Engineer: The target is thiamine biosynthesis protein ThiS from Alphaproteobacteria: MTENKTLLAIRVNGKAAETQAVTISDLLAERGLDITRPGIAVAVNRKVVPRAAWPNTPLAPQDEIEIVQPFSGG

The starting nanobody, numbered sequentially: EVQLVESGGGLVQPGGSLTLSCAASGFTLSNFNAAWYRQAPGKKRELVAGVLASGVPYYMDSVKGRFTISRDNAKNSVYLQMNSLRAEDTAVYYCAAQDVDDPSLDYWGQGTLVTVSS

Structure prediction before any mutation:
Amino acid sequence: MTENKTLLAIRVNGKAAETQAVTISDLLAERGLDITRPGIAVAVNRKVVPRAAWPNTPLAPQDEIEIVQPFSGG
Amino acid sequence: EVQLVESGGGLVQPGGSLTLSCAASGFTLSNFNAAWYRQAPGKKRELVAGVLASGVPYYMDSVKGRFTISRDNAKNSVYLQMNSLRAEDTAVYYCAAQDVDDPSLDYWGQGTLVTVSS
Repeated sequence: MTENKTLLAIRVNGKAAETQAVTISDLLAERGLDITRPGIAVAVNRKVVPRAAWPNTPLAPQDEIEIVQPFSGG
Repeated sequence: EVQLVESGGGLVQPGGSLTLSCAASGFTLSNFNAAWYRQAPGKKRELVAGVLASGVPYYMDSVKGRFTISRDNAKNSVYLQMNSLRAEDTAVYYCAAQDVDDPSLDYWGQGTLVTVSS
């Protein structure tokens, strides 16, 4: 059974979002990103969060999250 | 016609410096995340550094402290300052831009060669 939690209101890449995620790692997984791939970058409130900190960086209400996916290449 | 055009590549000695430039035309870079990728002979293309549309830079560990990425939205351009160059930095360097609103939309330049050799 999924845990009953209040959805957290944040912004992701400039757009309003609601999430059950608790940490950056949870948010990335919720959004379907393979966090083992090189090239993903995350900034919280205009500060880059290094990959090692993702599992232990909590999300807060109204956080501005920027997620950069690996560029696909042509 | 959308284009990204890299320039500034060349031959440089170990410990030297180069500035790569990337000029965008046909679109406004301000709504794009930008990055430099590189591909060494026989290797896969890899991320070097990126700068978010917001201006926040990020770096792979291998170049952190040696390379500085920047963007100048007024000139519709992205730059890579490369210092303390090493032989392993030898590669073709590609400028790329990814739409913030549609990450499946990205544009790539043709590349500029950087050779670090004695």

Analyst: All structures and binding effects here are model predictions, and experiments might show otherwise.

Engineer: What does V56Q/P57W do in CDR2? V56 rests against target R46, and P57 grazes target V48.

Analyst: The predicted effect is strongly negative. No reliable pose emerges, so contacts cannot explain it.

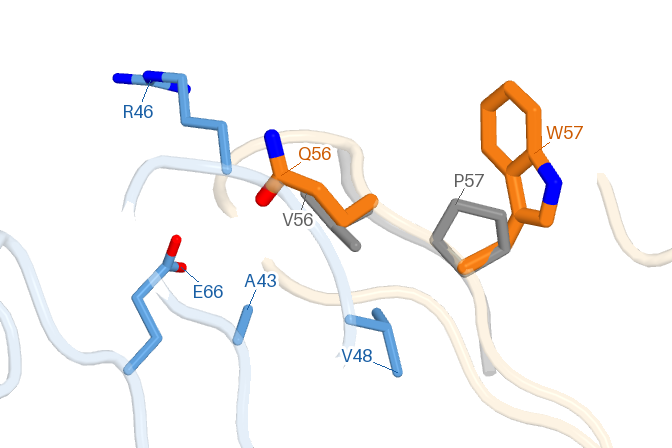
V56Q/P57W near target R46 and V48, with old side chains gray, new ones orange and target residues blue. Each close-up shows one of several predicted models, with close polar atoms joined by dashes; some don't hold up in repeat predictions, and the text doesn't count them.

Engineer: And V56K/S104G? Besides the valine on target R46, it changes a CDR3 serine that brushes target S72.

Analyst: It comes out far behind in the prediction. Both new residues keep those neighbors. Lysine may repel the target's arginine, though glycine could also loosen CDR3.

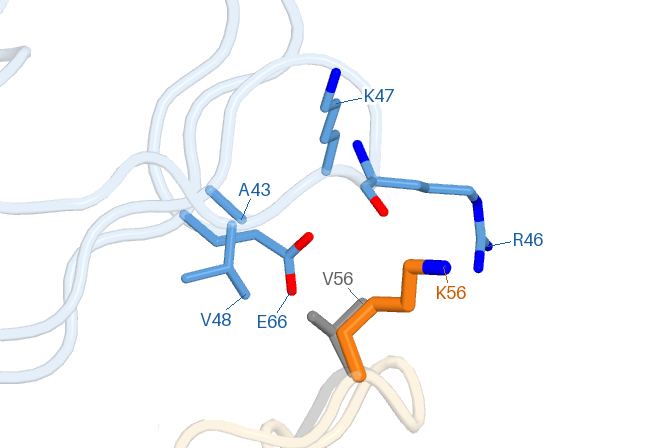
V56K beside target R46, K47 and E66.

Engineer: What about P103H, where the CDR3 proline hardly reaches target Q69?

Analyst: It is predicted to impair binding. Histidine contacts and hydrogen-bonds to Q69, and binder D101 gains a salt bridge to target K15. These gains leave the setback unexplained.

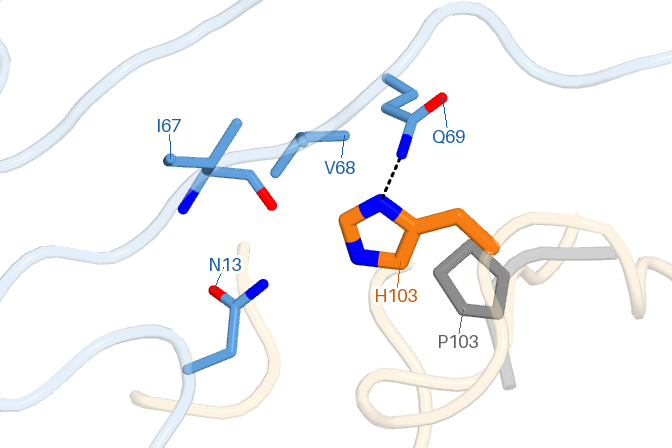
P103H beside target Q69.

Engineer: A34 in CDR1 only skims target F71. How does A34Y fare?

Analyst: It is predicted to be tolerated, with no real change, so the starting design remains the reference. Tyrosine also just skims F71, suggesting that its ring lies outside the interface.

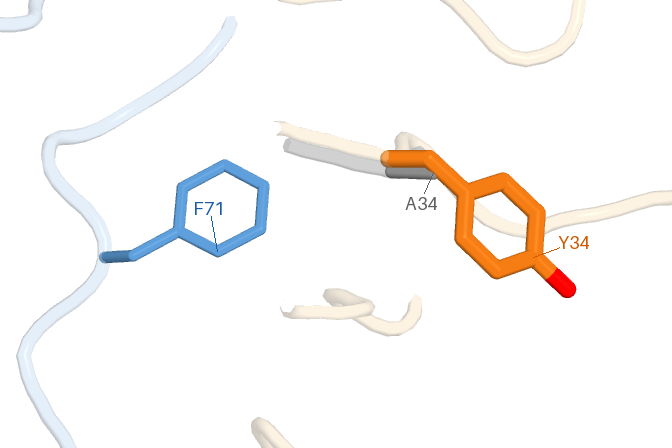
A34Y near target F71.

Engineer: What of N33H/D106T? N33 in CDR1 grazes target V68 and F71, while D106 in CDR3 hydrogen-bonds to target S72 and G73.

Analyst: This mutant is favored by the calculation and becomes the reference. H33 lies against target V68 and bonds to the I67 backbone. T106 trades the aspartate's bonds for contact with target F71, while binder W108 gains a bond to the target's S72 backbone. Better coverage of hydrophobic surface may help, but neither swap is isolated.

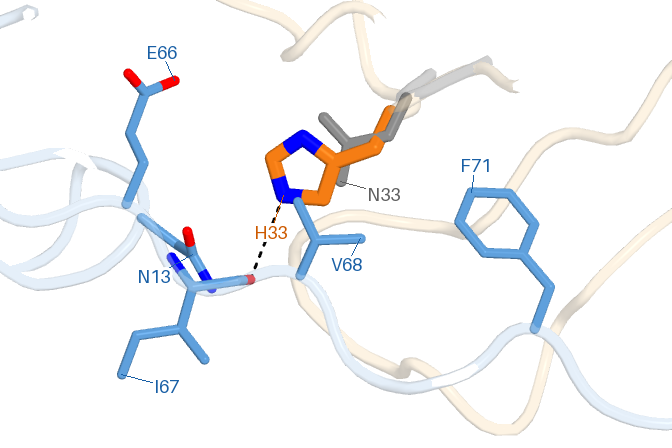
N33H beside target I67, V68 and F71.

Engineer: Binder A35 and A96 both sit against target F71. What happens with A35F/A96L?

Analyst: It is predicted to be very damaging. F35 meets target V68 and P70 instead, and L96 scarcely reaches F71. The alanines probably leave room for the target's ring that bulkier residues take away.

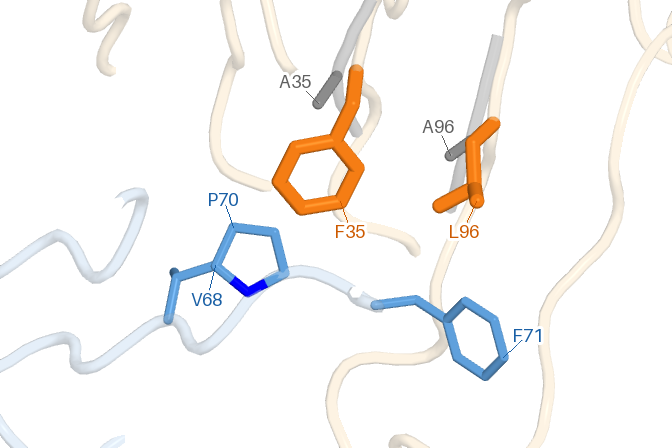
A35F/A96L around target V68, P70 and F71.

Engineer: And H33N/A34G? H33 holds target V68 and the I67 backbone, while A34 brushes target F71.

Analyst: The predicted effect is about neutral, and the reference stays. N33 keeps the V68 contact without the I67 bond, so that bond alone seems unlikely to explain the earlier gain.

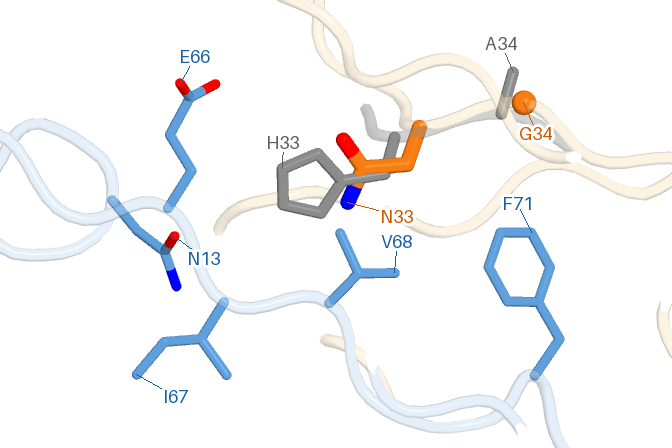
H33N/A34G near target I67, V68 and F71.

Engineer: In CDR2, L52 lies on target E66 and V68. S54 bonds to target R46 and E66 through its backbone, and to E66 through its hydroxyl. What does L52V/S54D do?

Analyst: It comes out behind in the prediction. V52 loses V68, and D54 forms a salt bridge with R46 but puts negative charge beside E66. Repulsion, reduced packing or both may outweigh the bridge.

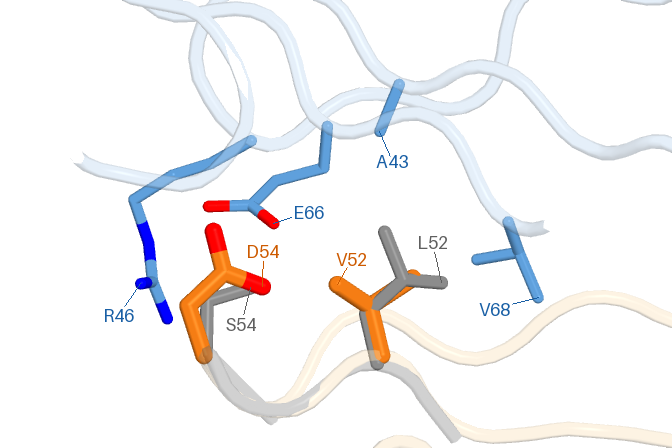
L52V/S54D beside target R46, E66 and V68.

Engineer: How about Q98M? This CDR3 glutamine bonds to the target backbone at Q69 and P70 and leans on Q69 and F71.

Analyst: It is heavily disfavored by the calculation, with no dependable pose. Methionine is similar in size but lacks the amide, which suggests that those hydrogen bonds matter.

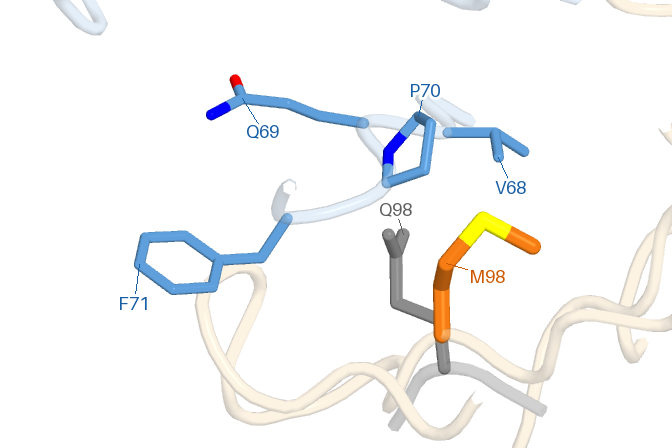
Q98M beside target Q69, P70 and F71.

Engineer: What about A34K/V100Q/D101T? The old contacts are all faint: A34 with target F71, V100 with target N13, and D101 with target N13 and K15.

Analyst: The predicted effect is positive, making this the reference. Q100 rests on N13 and bonds to it through its own backbone, T101 meets K15, and binder H33 adds a bond to N13 and contact with target E66. K34 stays peripheral, so the CDR3 swaps are the likelier contributors, though that is unproven.

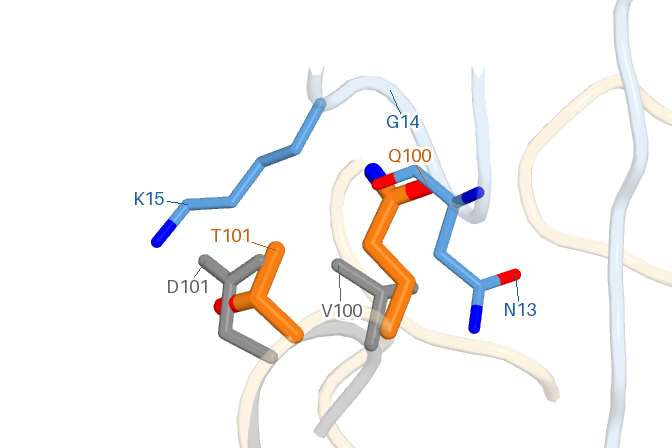
V100Q/D101T beside target N13, G14 and K15.

Engineer: Binder H33 now hydrogen-bonds to target N13 and I67 and touches E66 and V68. And H33M?

Analyst: It is predicted to impair binding severely. M33 contacts target F71 instead, and binder Q98 and Q100 lose their bonds to target Q69 and N13. Since asparagine is tolerated in an earlier mutant, the position seems to suit polar, hydrogen-bonding side chains.

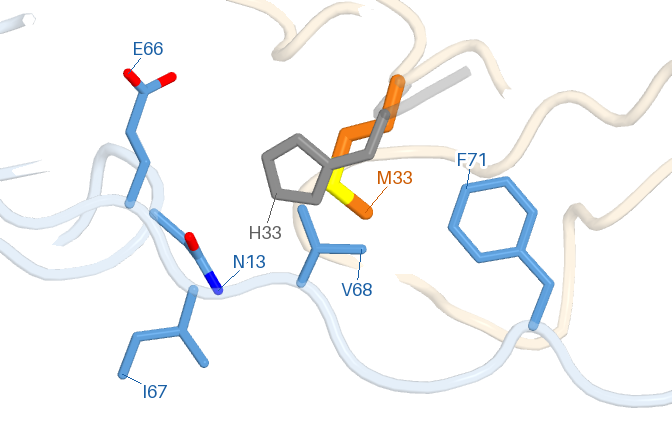
H33M among target N13, I67, V68 and F71.

Engineer: What does L52F do, given the leucine's contacts with target E66 and V68?

Analyst: It is predicted to improve binding and is carried forward. F52 keeps both contacts and adds target A41, V42 and A43. The broader ring probably covers these largely hydrophobic strands more fully.

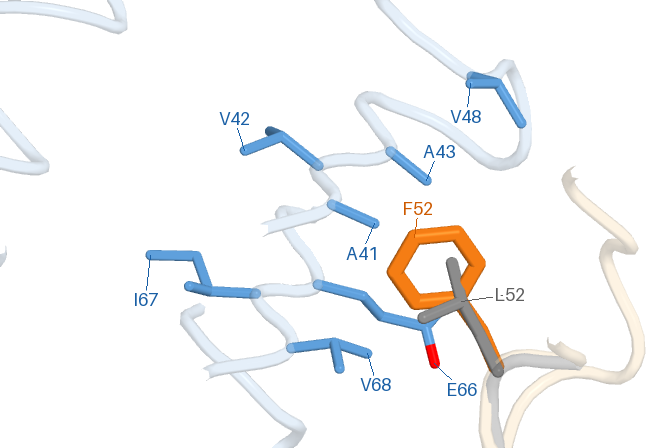
L52F against target A41, V42, A43, E66 and V68.

Engineer: And F52L/P103D? F52 spans those target strands, and P103 now lies against target Q69.

Analyst: The mutant falls far behind in the prediction. L52 gives up target A41 through A43. D103 bonds to Q69, but binder Q98 loses its bond to that residue's backbone. Losing the ring likely explains part of the drop, and replacing proline may add to it.

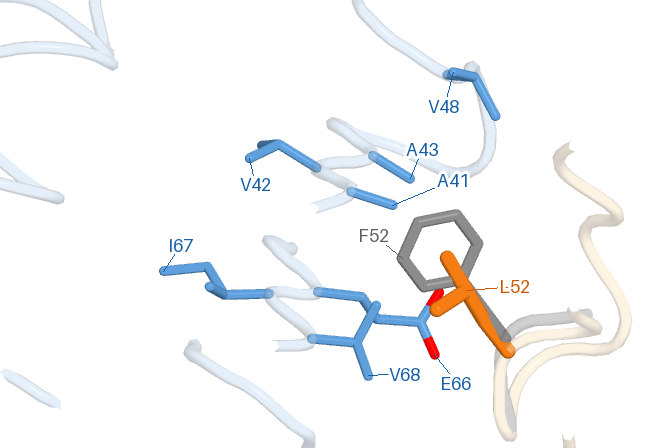
F52L against target A41, V42, A43 and V68.

Engineer: How does S54G/A97G/T106S fare? S54 bonds to target R46 and E66, A97 grazes target F71, and T106 rests on it.

Analyst: It is disfavored by the calculation. G54 keeps the backbone bonds but has no hydroxyl for E66, and G97 still grazes F71. S106 keeps F71 and adds a bond to the target's S72 backbone. The missing hydroxyl or the glycines' flexibility could be responsible.

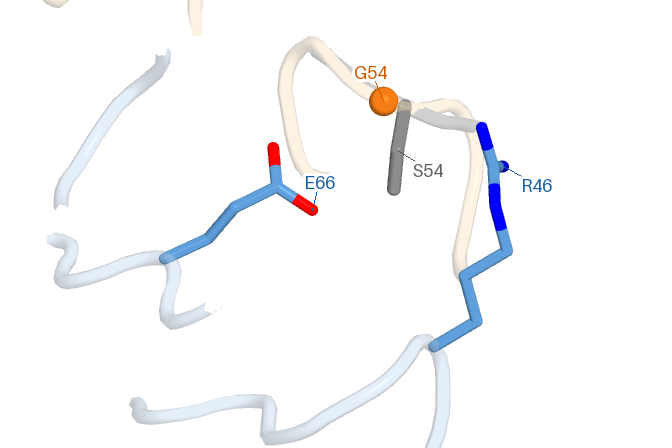
S54G beside target R46 and E66.

Engineer: What about A35I/F52D, changing the alanine on target F71 and the ring on the target's strands?

Analyst: The predicted effect is sharply negative, and the pose is uncertain. Aspartate would put charge on a hydrophobic patch next to target E66, and isoleucine may crowd F71.

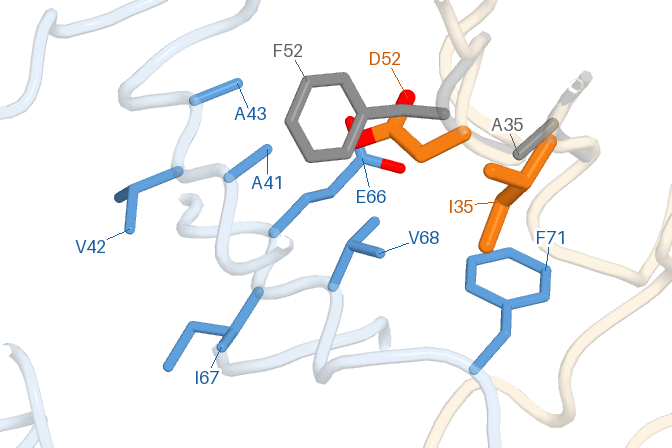
A35I/F52D laid onto the reference pose, near target A41, E66, V68 and F71.

Engineer: And Q98V? The glutamine bonds to the target's Q69 backbone and touches Q69 and F71.

Analyst: It is predicted to be highly damaging. V98 finds no stable contact, the pose shifts, and binder H33 loses its bonds to target N13 and I67. Together with Q98M, this suggests that the amide anchors the binder.

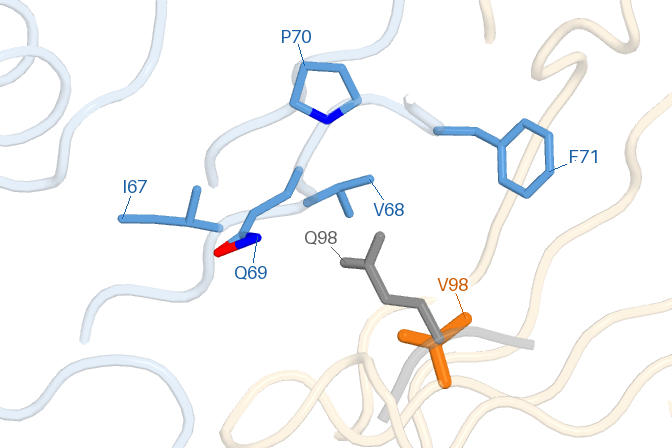
Q98V near target Q69, P70 and F71.

Engineer: What does S54D/P57L do? S54 bonds to target R46 and E66, and P57 skims target V48.

Analyst: It comes out far behind in the prediction. L57 remains marginal, while D54 sits against E66, this time without a salt bridge to R46. Binder A53 and H33 lose their hold on E66. Charge repulsion fits both S54D mutants, although neither isolates the swap.

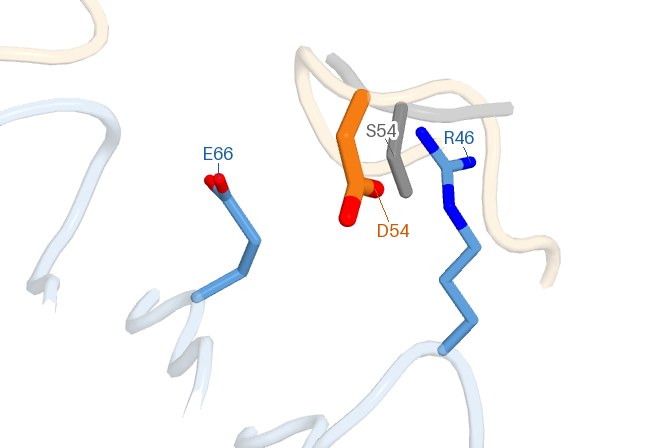
S54D beside target R46 and E66.

Engineer: Which design is best overall?

Analyst: N33H/A34K/L52F/V100Q/D101T/D106T, which is far ahead of the start in the prediction and has a confidently modelled interface: EVQLVESGGGLVQPGGSLTLSCAASGFTLSNFHKAWYRQAPGKKRELVAGVFASGVPYYMDSVKGRFTISRDNAKNSVYLQMNSLRAEDTAVYYCAAQDQTDPSLTYWGQGTLVTVSS

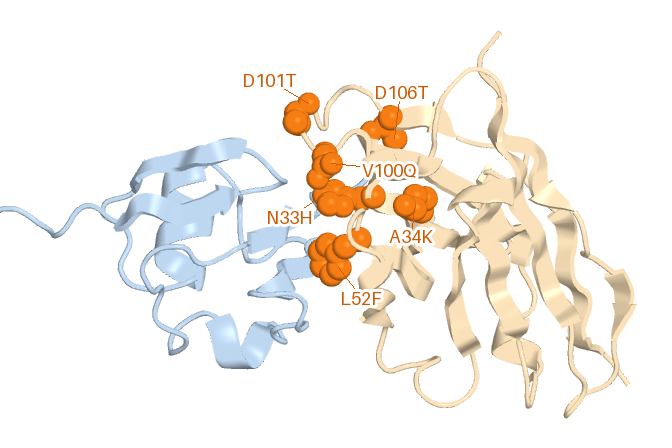
The final complex, with the target pale blue, the binder pale orange and side chains changed from the start as orange spheres.

Engineer: What does this target want from a binder?

Analyst: The predictions favor enclosing target F71 with small binder residues at 35 and 96, aromatic Y37 and W108, and T106. They favor phenylalanine at binder position 52 to cover the target's strands. Around this core they prefer neutral hydrogen-bonding residues: Q98 for the target's Q69 backbone, S54 for target E66, and a polar residue such as histidine at 33, which joins Q100 at target N13. Binder position 34 appears permissive.

They disfavor methionine or valine at binder position 98, methionine at 33 and histidine in place of P103. Judging only from combined swaps, they also argue against bulk at 35 and 96, negative charge at 52 or 54, and long polar or positive side chains in place of V56.